# Varying a nanobody against a SnoaL-like domain-containing protein

Target, a SnoaL-like domain-containing protein: MSDVTVPEPVATFIAAVNAGDEEGFLNAFTDGGFVDDWGRVFPDRAAIKKWSDAEFLGAKGVLTPEKVTVDGSTVVVIGDWRSTHANGLSQFTFAVDGDKIASMTIREG

Starting nanobody, numbered sequentially along the chain: DVQLVESGGGLVQPGGSLRLSCAASGRTSSLDAMGWFRQAPGKEREFIGAIGVSGKFTMYALSEKGRFTISRDNSKNTLYLQMNSLRPEDTAVYYCAASTRGHPHPTDYDYWGQGTLVTVSS

Structure prediction before any mutation:
């Protein structure tokens, strides 16, 4: 059940998120990397940090992966998200560029 | 097109409870999320919380202190807001909203109900 294998660099990214490691989280993105949180786009490091401080790392979020699908440079993680105000099954779609994340898109799982 | 109709509002004493309902009809298969908002006199509209239409994901405003619970009956396309321990500052028009963009979040709701008035007064 919890024995889902998450490929790199996404595995390290999720570990940084779950540990509240802000620098590990922010530094995982490419220079042009962005977050799409249910249609709200945060297009640079400053915007991602502000969003994360309010809603992501600042909400003490923990992602527990349940299913991983890999298609080329796209990694889809479906897992349980727990935080101070938002909880449930979530779909995290990562566009991977080398050892970094070009985008993270969040939808319902 | 989607229609949302709220019900269950009314006058209640402080400390009381109300359960609001929102019936969705029309092209409801295109909806991804539903949520509750309120607007008190002289104030801006305020997000309360939202739920994904599958019922597997909920989100509440950061200011929410756990007195309100959002739920959904998927078989009836009905959204609920259970409000407990009501206080005079909860007096507002409560609005149901729905989104086609996967959005249990404070913004970008496509459809809105007309609202139901909740008055909390001694």
């Amino acid at each position: 059940m919890s024995d889902v294998t998450v490929p790199e660099p996404v595995a390290t990214f999720i570990a940084a998120v779950n540990a509240g490691d802000e620098e590990g989280f922010l530094n995982a993105f490419t220079d042009g990397g962005f977050v799409d949180d249910w249609g709200r786009v945060f297009p640079d490091r400053a915007a991602i940090k502000k969003w994360s401080d309010a809603e992501f790392l600042g909400a003490k979020g923990v992602l527990t992966p349940e299913k991983v699908t890999v298609d080329g440079s796209t990694v889809v993680v479906i897992g349980d998200w727990r935080s101070t105000h938002a909880n449930g099954l979530s779909q995290f779609t990562f566009a991977v560029d080398g050892d970094k994340i070009a985008s993270m898109t969040i939808r319902e799982g | 097109d989607v229609q949302l109709v709220e019900s269950g509002g009314g006058l209640v004493q402080p400390g009381g409870s109300l359960r609001l309902s929102c019936a969705a009809s029309g092209r409801t298969s295109s909806l991804d999320a539903m949520g509750w908002f309120r607007q008190a006199p002289g104030k801006e509209r305020e997000f309360i919380g939202a739920i994904g239409v599958s019922g597997k994901f909920t989100m509440y405003a950061l200011s929410e202190k756990g007195r309100f619970t959002i739920s959904r009956d998927n078989s009836k396309n009905t959204l609920y807001l259970q409000m407990n321990s009501l206080r005079p500052e909860d007096t507002a028009v409560y609005y149901c909203a729905a989104s086609t963009r996967g959005h249990p979040h404070p913004t970008d709701y496509d459809y809105w109900g007309q609202g139901t008035l909740v008055t909390v007064s001694s």

Nothing was measured in a lab: every structure was predicted, and every outcome was a computed judgment of the interface.

## Design 1: G52→I + P104→A

Against the starting nanobody, the G52→I + P104→A variant lost on predicted affinity. It added a branched side chain to CDR2, the second binding loop, and removed a rigid proline from CDR3, the third. Neither version could be placed reliably on the target, so contacts could not explain the loss.

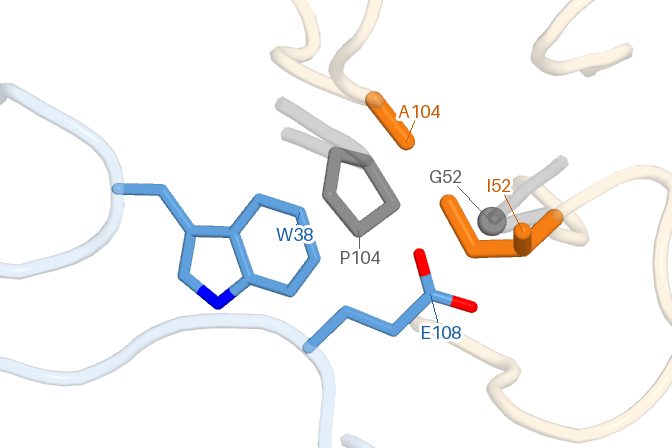
G52→I + P104→A near target W38 and E108, with old side chains in gray, new ones in orange and target residues in blue. Each close-up shows one of several predicted models, with close polar atoms joined by dashes; some don't hold up in repeat predictions, and the text doesn't count them.

## Design 2: T58→I

When T58→I was modeled, the complex was destabilized relative to the start. This CDR2 change traded a hydroxyl for more hydrocarbon, but the binding geometry remained too uncertain to show why that hurt.

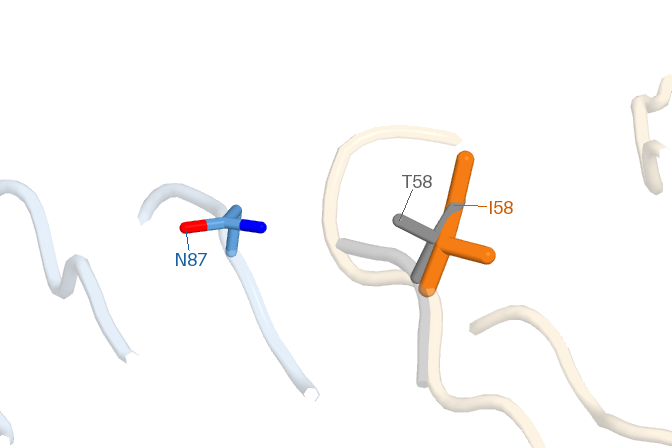
T58→I beside target N87.

## Design 3: S54→N + F57→L

With S54→N + F57→L in CDR2, predicted binding stayed about the same. The variant did settle into a defined position: both new residues touched target E108 and made backbone hydrogen bonds to it, and L57 also rested against target W38, A86, N87 and G88. These plausible contacts brought no advantage, and the start remained the current lead.

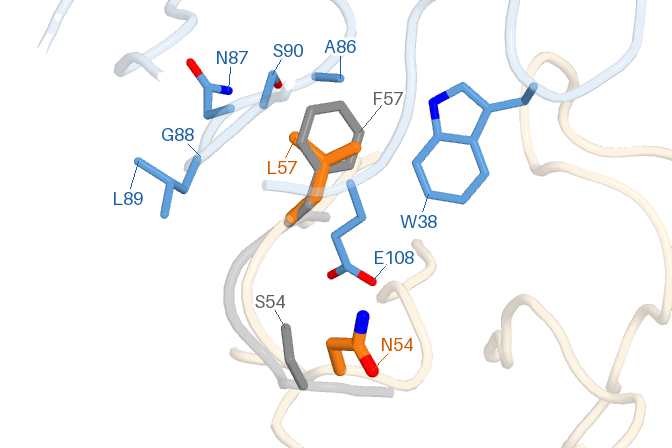
S54→N + F57→L with target W38, A86 through S90, and E108.

## Design 4: G52→A + P104→A

Predicted binding after G52→A + P104→A was worse than that of the current lead. Alanine restricts a backbone more than glycine and less than proline, so both loops may have changed in flexibility. There was no dependable complex against which to check that idea.

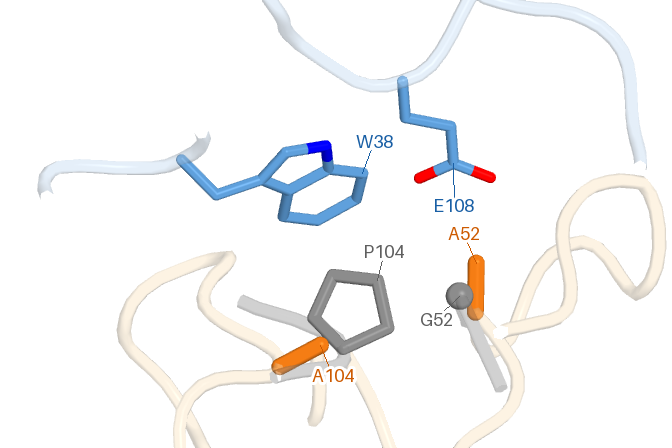
G52→A + P104→A with target W38 and E108.

## Design 5: K56→E + P104→W

The K56→E + P104→W variant lost to the current lead on predicted affinity. It reversed a charge in CDR2 and put a large aromatic ring in CDR3. Its placement was unresolved, leaving the cause open.

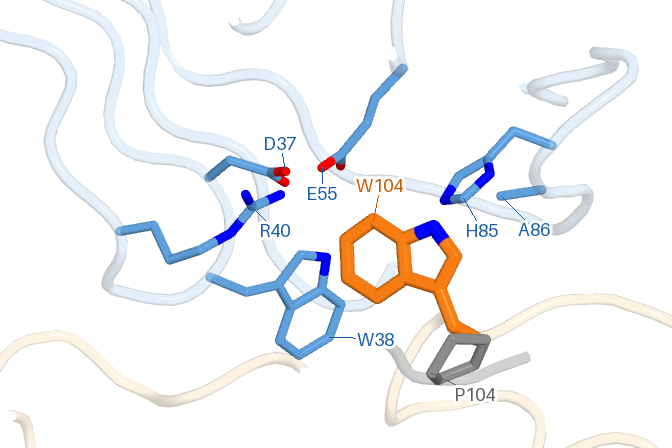
P104→W among target D37, W38, R40, E55, H85 and A86, with the old binder laid onto the new pose.

## Design 6: G52→L + T58→I

When G52→L + T58→I was modeled, the complex was greatly stabilized, and this became the current lead. The nanobody now had a well-defined position, with L52 nestled against target W38 and E108, and the backbone of I58 hydrogen-bonded to that of target N87.

T58→I alone had hurt, which pointed to leucine as the decisive addition. It probably supplied a nonpolar surface for the target's tryptophan that glycine could not. Alanine may have been too short and isoleucine the wrong shape, although both had been tried only alongside P104→A.

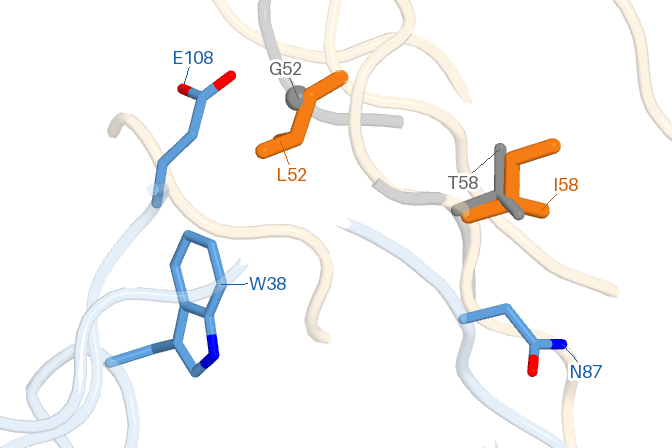
G52→L + T58→I with target W38, N87 and E108.

## Design 7: S54→R + K56→V

With S54→R + K56→V, predicted binding went down. In the current lead, S54 hydrogen-bonded to target E108, and K56 paired backbones with target L89. R54 only grazed E108 despite their opposite charges, while V56 barely reached target N87 through L89. In CDR3, H105 also lost a hydrogen bond to target D37. The missing bonds probably accounted for the decline.

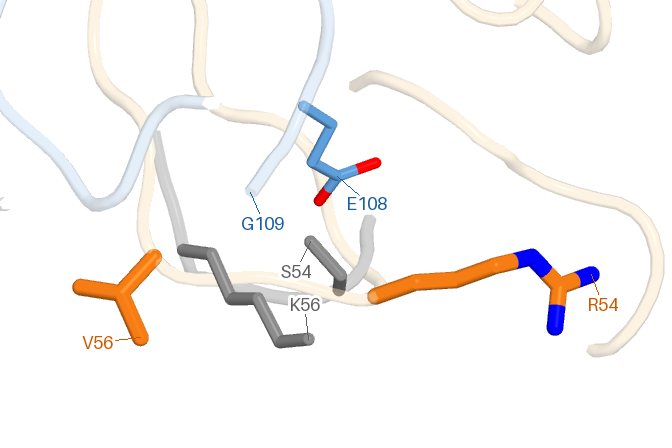
S54→R + K56→V near target E108 and G109.

## Design 8: K56→R + P104→S

Modeled binding after K56→R + P104→S was far worse than that of the current lead. K56 had bonded to the backbone of target L89 and P104 had leaned on target W38, but the variant had no reliable placement. Arginine preserved the charge, making the loss of proline's rigid ring a plausible but unproven cause.

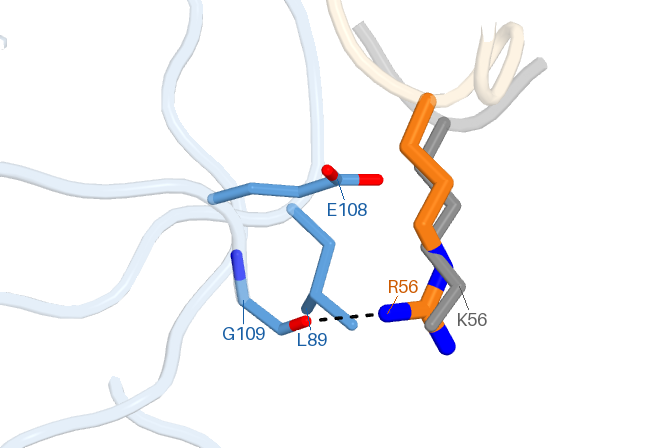
K56→R with target L89, E108 and G109.

## Design 9: H103→G + H105→Y

Against the current lead, H103→G + H105→Y lost heavily on predicted affinity. Both CDR3 histidines had touched target W38, and H105 had also lain against target R40 and hydrogen-bonded to D37 and R40. No convincing complex remained. Glycine removed a side chain and tyrosine may have been too long for that polar network, but their effects could not be separated.

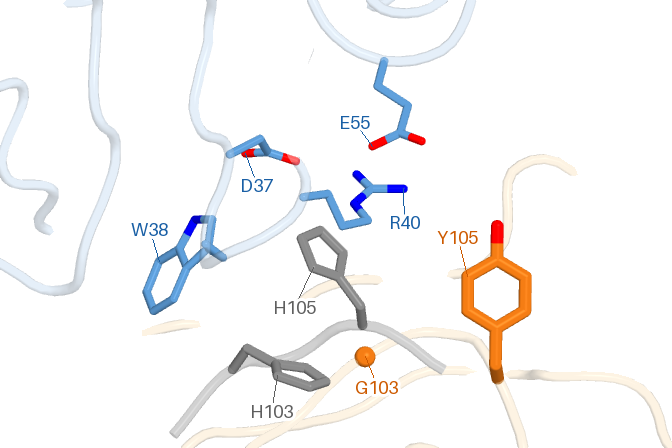
H103→G + H105→Y laid onto the earlier design's pose, with target D37, W38, R40 and E55.

## Design 10: H103→N

When H103→N was modeled, the complex was stabilized, and the change was carried forward. Histidine had simply rested on target W38, whereas asparagine hydrogen-bonded to that residue's backbone. The compact amide apparently suited this spot better. Elsewhere, binder K56 gained packing against target L89, while H105 gave up its bond to the backbone of target D37.

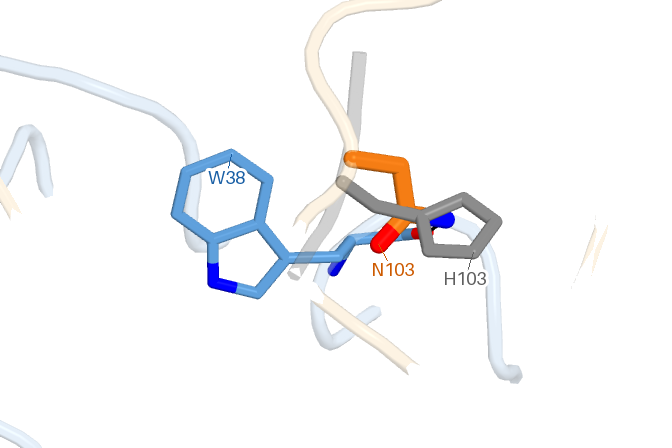
H103→N beside target W38.

## Design 11: F57→S

With F57→S, predicted binding dropped sharply from the current lead. The phenylalanine in CDR2 had spanned target W38, A86, N87 and G88, and without it the nanobody's position became uncertain. A small, polar serine presumably could not cover that surface.

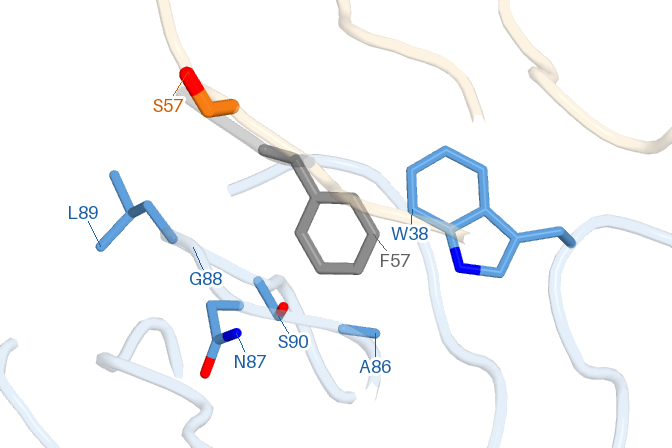
F57→S laid onto the earlier design's pose, with target W38 and A86 through S90.

## Design 12: K56→I + F57→W

Binding after K56→I + F57→W was predicted to be far worse than that of the current lead. The contacts of K56 with target L89, and of F57 with the neighboring patch, gave way to an unresolved complex. Tryptophan may have been too bulky, or isoleucine may have disturbed the backbone pairing.

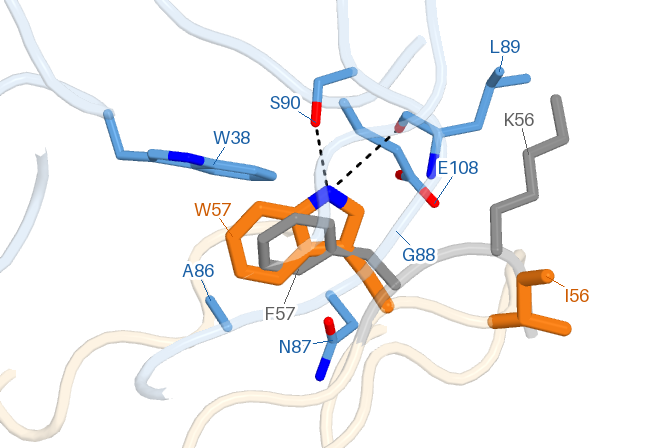
K56→I + F57→W with target W38, A86 through S90, and E108.

## Design 13: I58→T + G102→S

The I58→T + G102→S variant won on predicted affinity and became the current lead. In CDR3, G102 had only brushed target W38, whereas S102 hydrogen-bonded to target E108. Its neighbor N103 also gained packing against W38.

Restoring threonine at position 58 preserved the backbone bond to target N87, a contact that needs no particular side chain. The new serine bond was therefore the likelier source of the gain, though the changes were not tested separately.

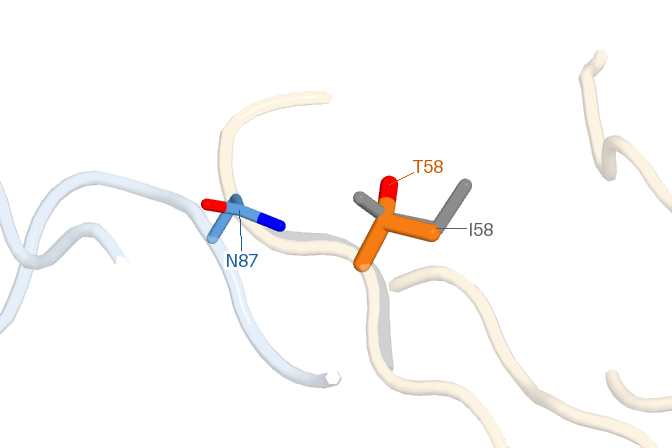
I58→T beside target N87.

## Design 14: K56→W + F57→Y

When K56→W + F57→Y was modeled, the complex was less stable than that of the current lead. Y57 kept phenylalanine's contacts, and framework residue Y60 gained a backbone hydrogen bond to target H85. However, W56 lost lysine's backbone bond and packing with target L89, merely skimming N87 and G88. That loss may have outweighed the gain.

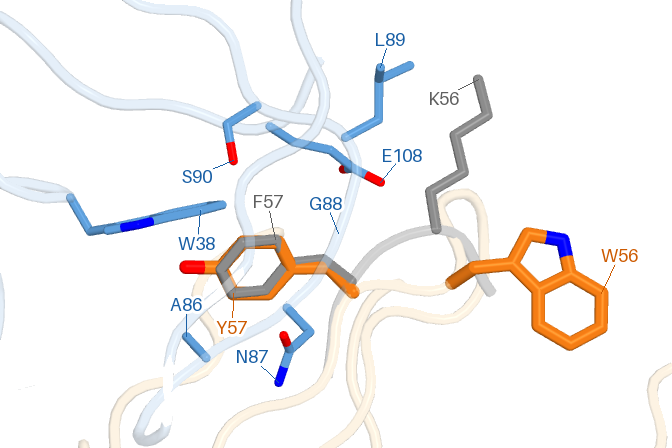
K56→W + F57→Y with target W38, A86 through S90, and E108.

## Design 15: L52→I + N103→L

With L52→I + N103→L, expected binding fell steeply. L52 had sat against target W38 and E108, and N103 had both touched W38 and bonded to its backbone. The variant could not be placed with confidence. Isoleucine branches closer to the backbone than leucine, and leucine lacks asparagine's hydrogen-bonding amide, so either change could have spoiled the fit.

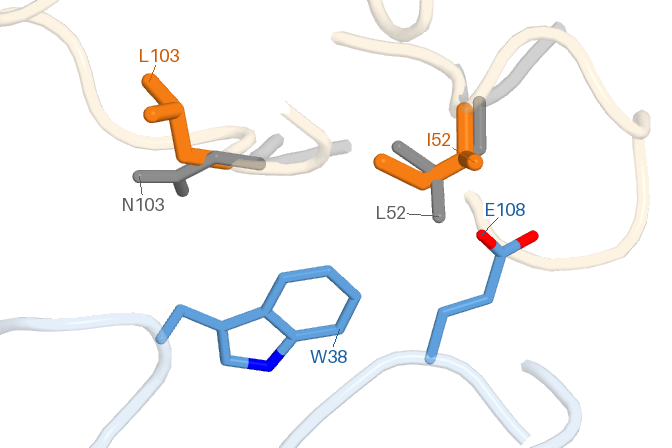
L52→I + N103→L with target W38 and E108.

## Design 16: K56→R + M59→Y

Predicted binding after K56→R + M59→Y in CDR2 was worse than that of the current lead. R56 kept lysine's contacts with target L89, adding a salt bridge to E108 and a hydrogen bond to the G109 backbone. Y59 kept methionine's contact with target A86, reached H85 and hydrogen-bonded to E55. Binder N103 did lose its packing against target W38, but the otherwise richer contacts did not explain the result.

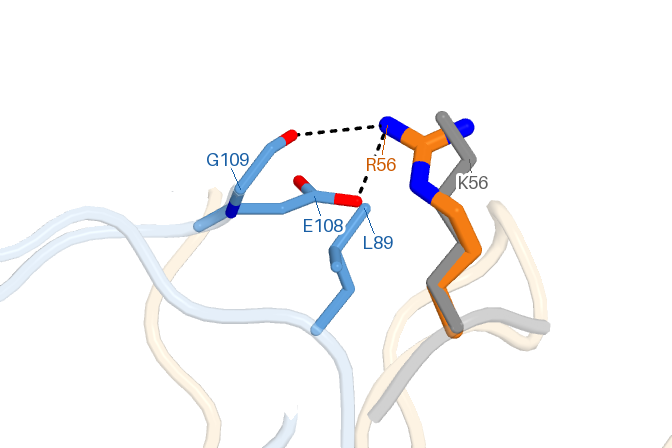
K56→R with target L89, E108 and G109.

## Design 17: N103→Y

Against the current lead, N103→Y lost by a wide margin on predicted affinity. Asparagine had fitted against target W38 and bonded to its backbone, while tyrosine left no trustworthy arrangement. Its ring, larger than that of the histidine tolerated earlier, probably crowded the site.

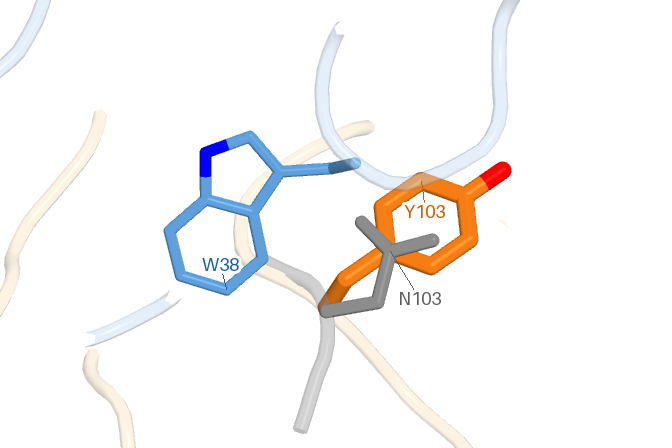
N103→Y beside target W38.

## What this target wants from a binder

Design 13 was the best overall, with far better predicted binding than the start. Its net changes were G52→L + G102→S + H103→N.

Final sequence: DVQLVESGGGLVQPGGSLRLSCAASGRTSSLDAMGWFRQAPGKEREFIGAILVSGKFTMYALSEKGRFTISRDNSKNTLYLQMNSLRPEDTAVYYCAASTRSNPHPTDYDYWGQGTLVTVSS

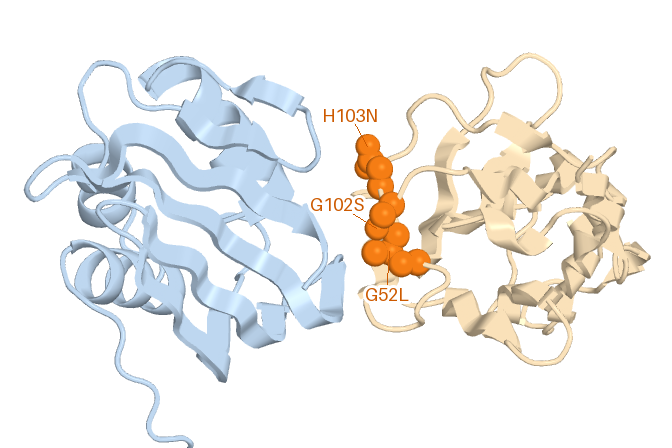
The final complex, with the target in pale blue, the binder in pale orange and side chains that differ from the start as orange spheres.

The predictions favored a binder that surrounds target W38, here with L52, F57, N103, P104 and H105. The clearest preferences were leucine at 52, a broad nonpolar side chain such as phenylalanine at 57, and a compact amide at 103 that can reach the target's backbone.

Around that core, the favored design used small hydroxyl groups at S54 and S102 to bond with target E108, and H105 to engage target D37 and R40. Binder K56, T58 and Y60 paired backbones with target L89, N87 and H85, respectively. Binder M59 covered target A86, and framework residue L62 met target E55 and H85.

The predictions argued most directly against serine at 57 and tyrosine at 103. Every design that replaced K56, P104 or H105 also fared worse, though always with a second change, so keeping those residues is the cautious choice. Extra contacts alone were no guarantee: the models favored a close fit around target W38 with the backbone pairing left intact.